# Designing a minibinder for an Hsp90 activator homolog

The target is Activator of Hsp90 ATPase homolog 1-like protein, from Streptosporangiaceae.

Target sequence: MIGVSDCLSPHVAMPQRDHMRLVWREPYQGVTRLRVITWTCRCRATLYELCQTGGQAFIRRTLQLDGDRQVHETYRWPIQEAGDVWRALLSGEAR

Starting binder: GYVSHIEFFNSPEIIEIANKDPTAVLKVYRALREAERRGVSRMTERQVEEVFRLLRTDPRAAVRDFRRILGLN

Predicted structure:
């Protein structure tokens, strides 16, 4: 059991004014090998995961709201660019 | 007229470019935030057109020339 004081994963900052807007689309439905490289804390209603498949990566967003579960993904980019987006997400520069 | 930074980043053009080159768009975003700290909070339509033109054709040039396009030293 993990309480709030045990949040070992990062939280996303509040979106900055005029932040870069990411496109969130329906998840890819094909069968692929997927690795979750890192993730934000599960203590929040929205979970973000940095996912890798082959030489590309993307961010997966899971929102649990009033019993409704919504999963969306960004576009896929080379791993380094996805990492840049991940850091921007955490800082509130992108959402 | 003028285009605010929020109008710029809500435009379909910037969203489409960010899909292909998110790092370049992030660098432009950070430059706009620096411009705001210097008191430059909006762009003319001509400045917006030039930034978009460069982002579509030569993202490195857009990032390199952004301060000049906004009239910053």
């Amino acid at each position: 059991m993990i309480g709030v004081s045990d949040c070992l994963s990062p939280h996303v900052a509040m979106p900055q004014r005029d932040h870069m807007r990411l496109v969130w689309r329906e998840p890819y439905q094909g069968v692929t090998r997927l690795r979750v490289i890192t993730w934000t804390c599960r203590c929040r209603a929205t979970l973000y995961e940095l996912c890798q498949t082959g030489g590309q990566a993307f961010i997966r967003r899971t929102l649990q709201l009033d019993g409704d579960r919504q999963v969306h993904e960004t576009y896929r980019w080379p791993i380094q660019e996805a990492g840049d987006v991940w850091r921007a997400l955490l800082s509130g520069e992108a959402r | 007229g003028y285009v605010s930074h929020i109008e710029f980043f809500n435009s379909p053009e910037i969203i489409e470019i960010a899909n292909k080159d998110p790092t370049a768009v992030l660098k432009v975003y950070r430059a706009l935030r620096e411009a705001e700290r210097r008191g430059v909070s909006r762009m003319t339509e001509r400045q917006v057109e030039e930034v978009f033109r460069l982002l579509r054709t030569d993202p490195r040039a857009a990032v390199r020339d952004f301060r000049r396009i906004l009239g910053l030293n």

Every structure and binding outcome here comes from prediction, with nothing measured in the lab.

## Trial 1: What happens on swapping binder Pro22 to Lys and Tyr29 to Thr?

Prediction: The pair is very harmful. In the starting design, our first baseline, both residues sit in helix 3. Pro22 rests against target Trp77, Glu81 and Val85, while Tyr29 hydrogen bonds to target Gln16 and the Arg17 backbone. The variant cannot be placed reliably, so its contacts are unknown.

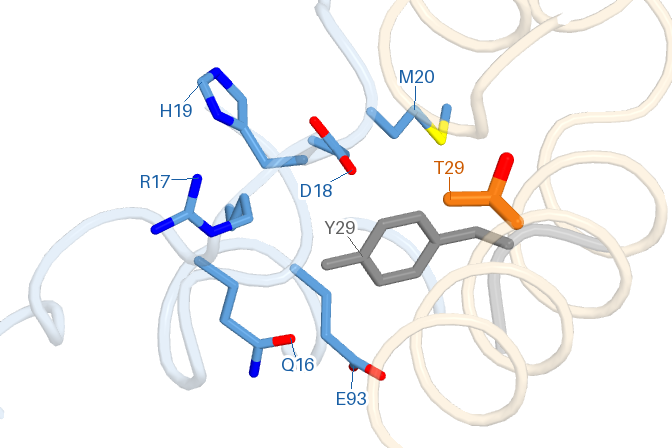
Tyr29 to Thr, overlaid on the baseline pose, with the old side chain gray, the new one orange, and target residues including Gln16 and Arg17 blue. Only one of the repeated predictions is pictured each time, with dashes for its possible hydrogen bonds; the description keeps to bonds found in a majority of the models.

## Trial 2: What about His5 to Asn with Phe9 to Met?

Prediction: These helix 1 swaps are very helpful and enter the baseline. Phe9 only grazes the target, whereas Met9 settles against target Asp18 and Met20, perhaps because a flexible chain fits better. Position 5 skims Asp18 either way, though neither swap is tested alone.

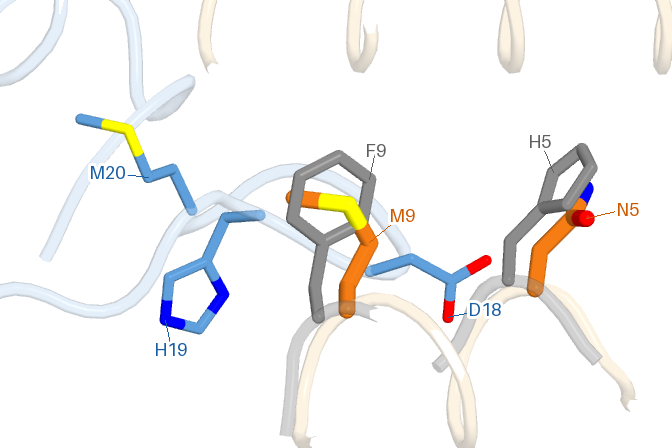
Phe9 to Met and His5 to Asn, near target Asp18, His19 and Met20.

## Trial 3: How do Ile6 to Ser and Ala61 to Glu fare?

Prediction: They are helpful, and both carry forward. In helix 1, Ile6 presses against target Asp18, while Ser6 hardly reaches it. Removing a greasy group from beside a charge may help. Binder loop position 61 makes no lasting contact in either form.

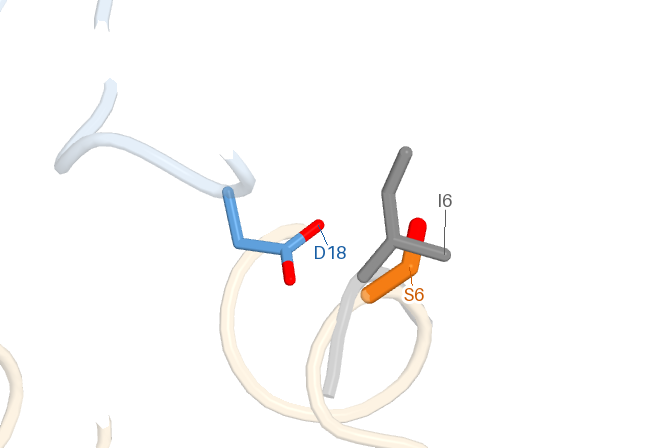
Ile6 to Ser beside target Asp18.

## Trial 4: What follows from Tyr29 to Gln and Arg33 to Val?

Prediction: This combination is harmful. Gln29 hydrogen bonds to target Gln16 and still meets His19, but lacks tyrosine's contacts with Arg17, Asp18 and Glu93. One helical turn along, Val33 loses arginine's hydrogen bond to target Gln16.

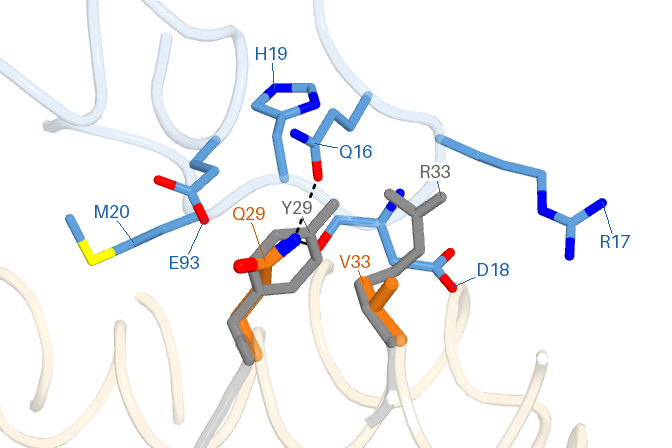
Tyr29 to Gln and Arg33 to Val, facing target Gln16 through Met20 and Glu93.

## Trial 5: What if we swap Ser6 to Lys, Thr23 to Lys and Leu26 to Tyr?

Prediction: Together they are very harmful. In helix 3, Lys23 loses threonine's hydrogen bond to target Asp84. Tyr26 bonds to target Glu93 but gives up leucine's contacts with Met20 and Asp84, possibly a poor trade. Position 6 stays peripheral.

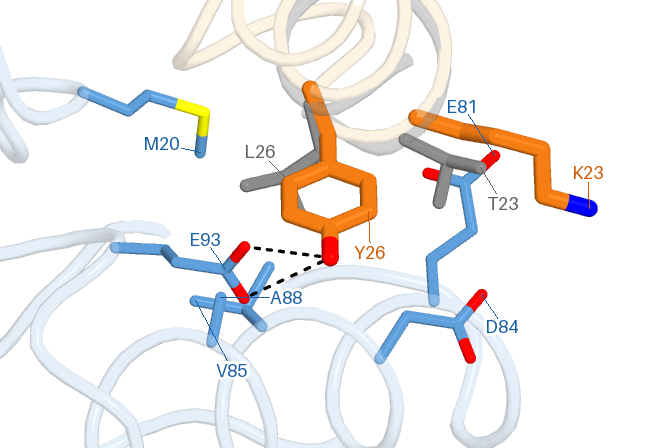
Leu26 to Tyr and Thr23 to Lys, near target Met20, Asp84, Ala88 and Glu93.

## Trial 6: Where do Asn5 to His, Asn19 to Gln and Glu61 to Ala lead?

Prediction: The set is helpful and becomes the baseline. In helix 2, Gln19 keeps the contact with target Tyr75 and the backbone hydrogen bond to Trp77, and also reaches Val23. Its extra length may explain the gain, although binder positions 5 and 61 simultaneously revert to their starting residues.

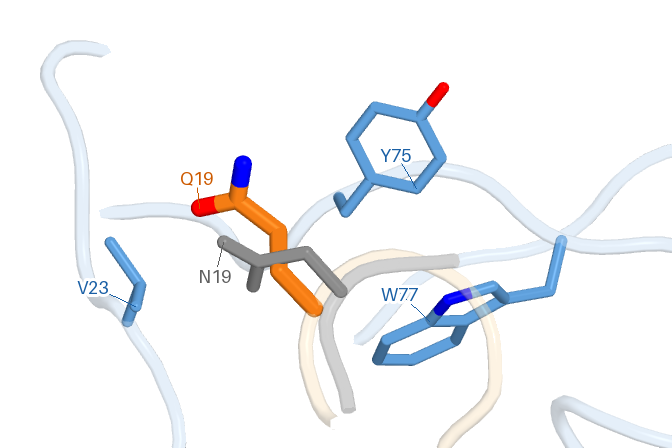
Asn19 to Gln among target Val23, Tyr75 and Trp77.

## Trial 7: What do Thr23 to Lys and Arg30 to Lys do?

Prediction: The effect is harmful. Lys23 leans on target Glu81 instead of bonding to Asp84, and Lys30 loses arginine's salt bridge to target Glu93. Positive charge alone seems insufficient for these acidic partners.

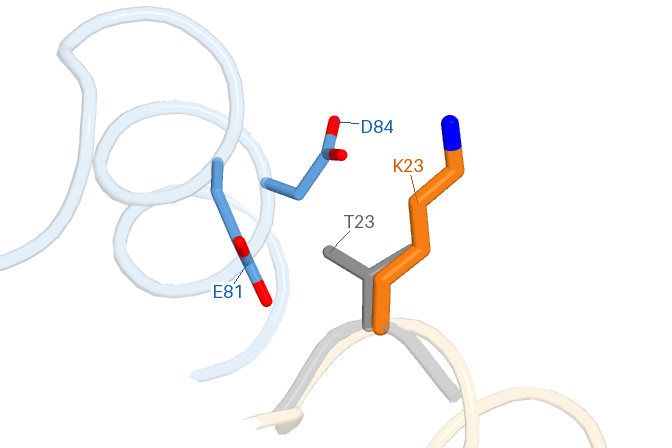
Thr23 to Lys near target Glu81 and Asp84.

## Trial 8: How about Ser4 to Tyr with His5 to Met?

Prediction: These swaps are harmful. Their own contacts do not explain why: strand position 4 stays off the target, and position 5 still just brushes target Asp18. Elsewhere, binder Tyr29 loses its hydrogen bond to target Gln16.

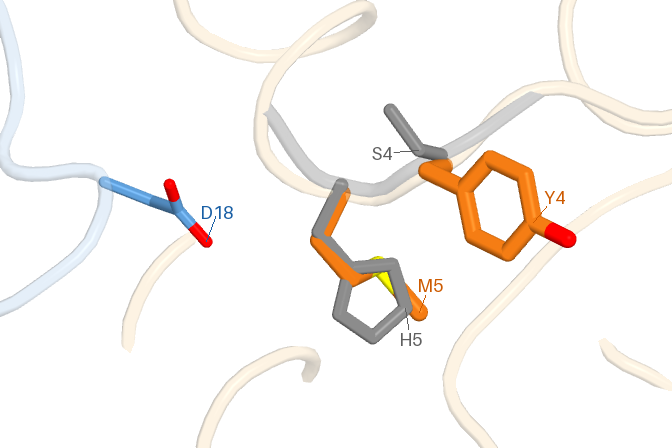
His5 to Met and Ser4 to Tyr, with target Asp18.

## Trial 9: What comes of Tyr29 to His and Glu34 to Arg?

Prediction: The pairing is harmful. His29 still reaches target Gln16 and Glu93, but bonds to the backbone of Asp18 instead of Arg17 and loses His19. The smaller ring may cover this loop less well. Position 34, also in helix 3, engages the target in neither form.

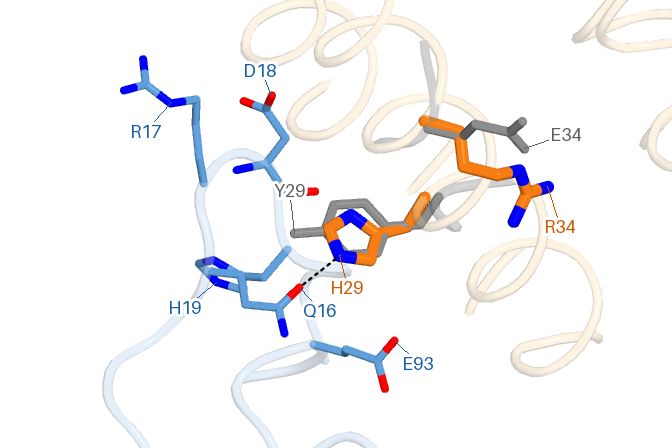
Tyr29 to His and Glu34 to Arg, with target Gln16 through His19 and Glu93.

## Trial 10: What about Ser6 to Asn, Lys20 to Arg and Pro22 to Ala?

Prediction: Taken together, they are harmful. Ala22 retains target Trp77 but loses Met20 and Val85, suggesting it underfills this hydrophobic patch. In helix 2, Arg20 drops lysine's contact with target Tyr75, while position 6 remains marginal.

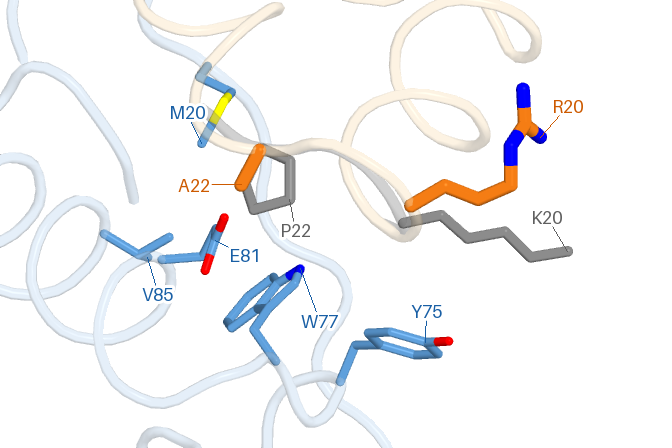
Pro22 to Ala and Lys20 to Arg, near target Met20, Tyr75, Trp77 and Val85.

## Trial 11: How do Lys20 to Gln, Pro22 to Leu and Tyr29 to Asn compare?

Prediction: They are very harmful. Leu22 preserves proline's partners, but the short Asn29 replaces tyrosine's network with just a bond to the target's Asp18 backbone. Helix 2 loses contacts too: Gln20 leaves target Tyr75, Ala18 leaves target Met20, and Gln19 no longer bonds to target Trp77.

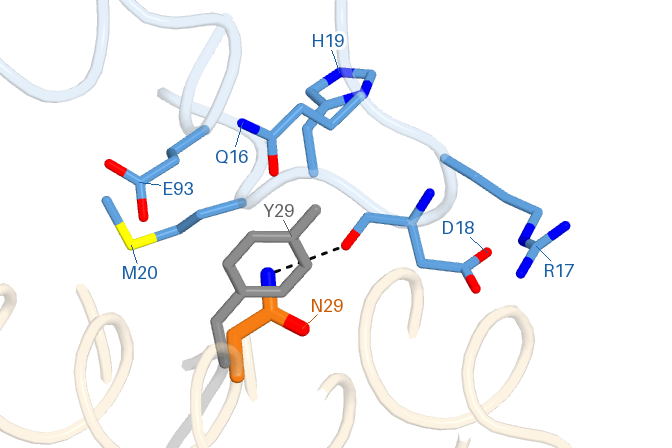
Tyr29 to Asn beside target Gln16 through Met20 and Glu93.

## Trial 12: What happens with Pro22 to Asn and Leu26 to Val?

Prediction: The result is very harmful. In the baseline, both residues touch target Met20, with Pro22 also meeting Trp77 and Val85, and Leu26 meeting Ala88. Polar asparagine and shorter valine may suit this greasy surface poorly, but no dependable complex emerges to check.

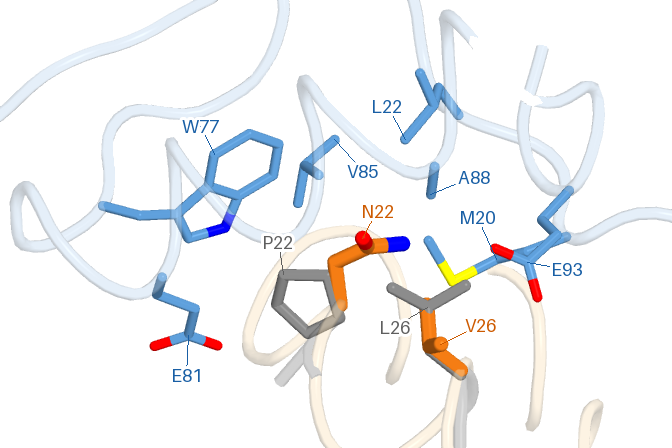
Pro22 to Asn and Leu26 to Val, overlaid on the baseline pose near target Met20, Trp77, Val85 and Ala88.

## Trial 13: And Ile15 to Glu with Leu26 to Gln?

Prediction: These are very harmful. Ile15 in helix 2 normally lies against target Arg21, and Leu26 against target Met20 and Ala88. Polar replacements plausibly undermine that packing, though the variant's placement is too uncertain to tell.

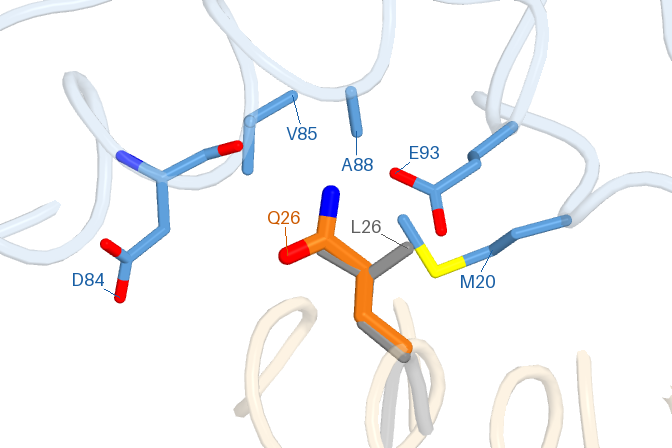
Leu26 to Gln, overlaid on the baseline pose near target Met20 and Ala88.

## Trial 14: What do Val25 to Tyr and Tyr29 to Asp bring?

Prediction: Their joint effect is very harmful. Tyr25 keeps valine's contact with target Met20. Asp29, however, loses tyrosine's network and sits near target Glu93, which likely repels it. Binder Met9 and Asn10 also lose contacts.

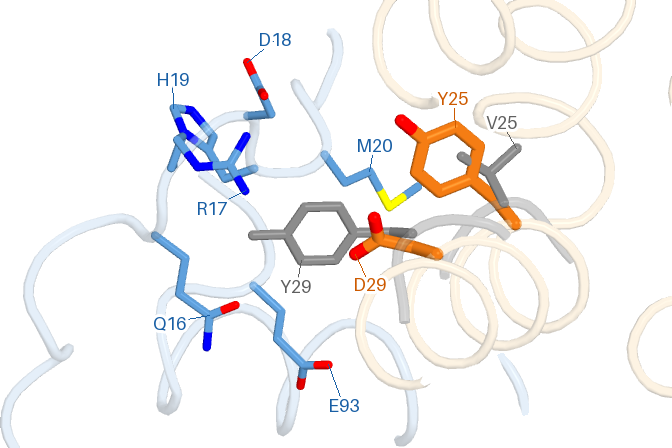
Tyr29 to Asp and Val25 to Tyr, with target Gln16 through Met20 and Glu93.

## Trial 15: How does the binder take Ser6 to Lys and Arg33 to Asp?

Prediction: The swaps are harmless, and the baseline stays. Asp33 has no stable contact, but removes a positive charge from beside target Arg17. Lys6, like serine, only skims target Asp18. This tolerance hints that the other swaps drive the losses in trials 4 and 5.

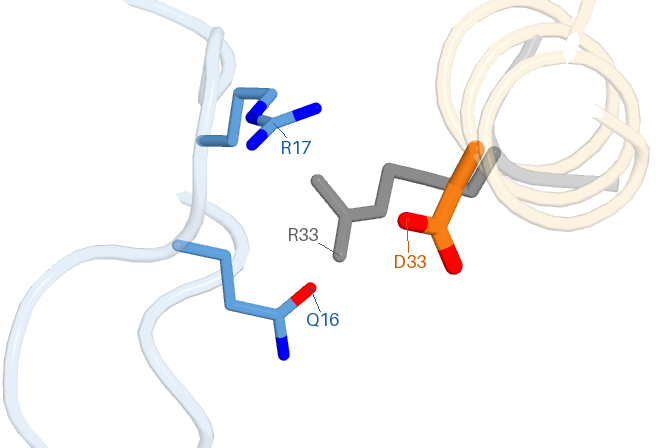
Arg33 to Asp near target Gln16 and Arg17.

## Trial 16: What results from Asn10 to Leu and Lys20 to Arg?

Prediction: This pair is harmless but is not carried forward. In helix 1, Leu10 replaces a hydrogen bond to target Arg21 with packing, which may compensate. Arg20 leaves target Tyr75 and grazes Trp77, so Ala22 looks the likelier culprit in trial 10.

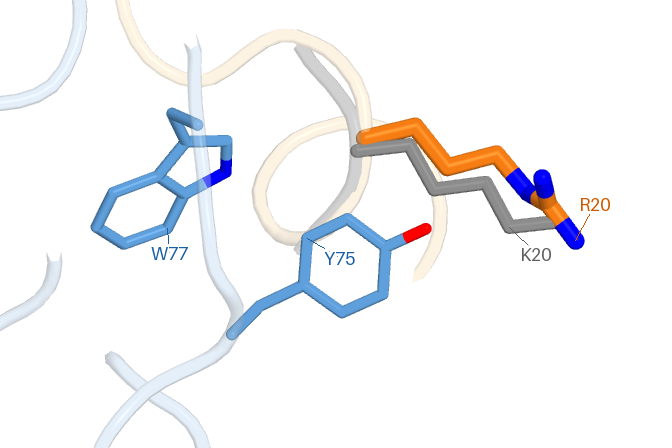
Lys20 to Arg near target Tyr75 and Trp77.

## Trial 17: What about Val25 to Arg with Glu36 to Ala?

Prediction: These helix 3 swaps are very harmful. Arg25 still touches target Met20 and adds a bond to the Arg21 backbone, while Ala36 removes a like charge near target Asp18. The cost may lie in neighboring contacts: binder Ile15 loses target Arg21, binder Asn10 shifts its bond to that residue's backbone, and binder Met9 loses target Asp18.

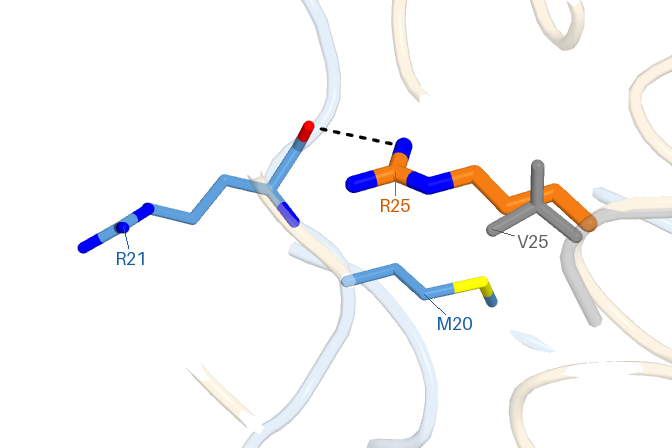
Val25 to Arg beside target Met20 and Arg21.

## What this target wants

The best design comes from trial 6 and is predicted to be far better than the start. Its net swaps are Ile6 to Ser, Phe9 to Met and Asn19 to Gln.

Final binder: GYVSHSEFMNSPEIIEIAQKDPTAVLKVYRALREAERRGVSRMTERQVEEVFRLLRTDPRAAVRDFRRILGLN

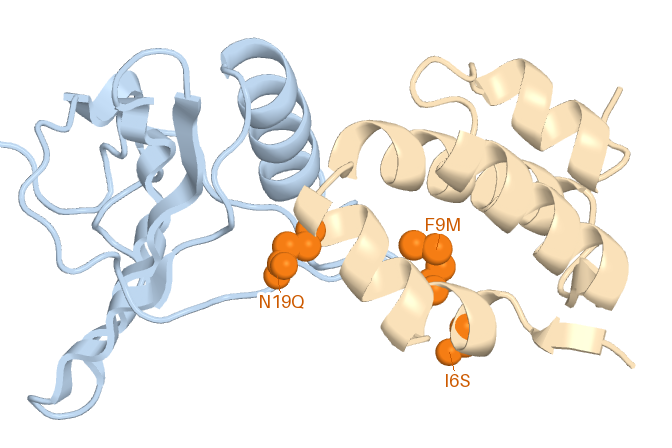
The final complex, with the target pale blue, the binder pale orange and side chains that differ from the start as orange spheres.

The predictions favor surrounding target Met20 with modestly sized nonpolar side chains: binder Met9, Ala18, Pro22, Val25 and Leu26. Beside that core, they favor binder Tyr29, which combines broad packing with hydrogen bonds. Every variant replacing it fares worse, though each carries other swaps too. Around the edge, the preferred pairings are binder Gln19 with target Val23 and Tyr75, Thr23 with target Asp84, and Arg30 with target Glu93.

Binder positions 6, 10, 20 and 33 appear more forgiving. The predictions argue against smaller or acidic residues at 29, replacing the proline at 22 or leucine at 26, lysine at 23, and bulky side chains at 25, even when a swap adds a hydrogen bond.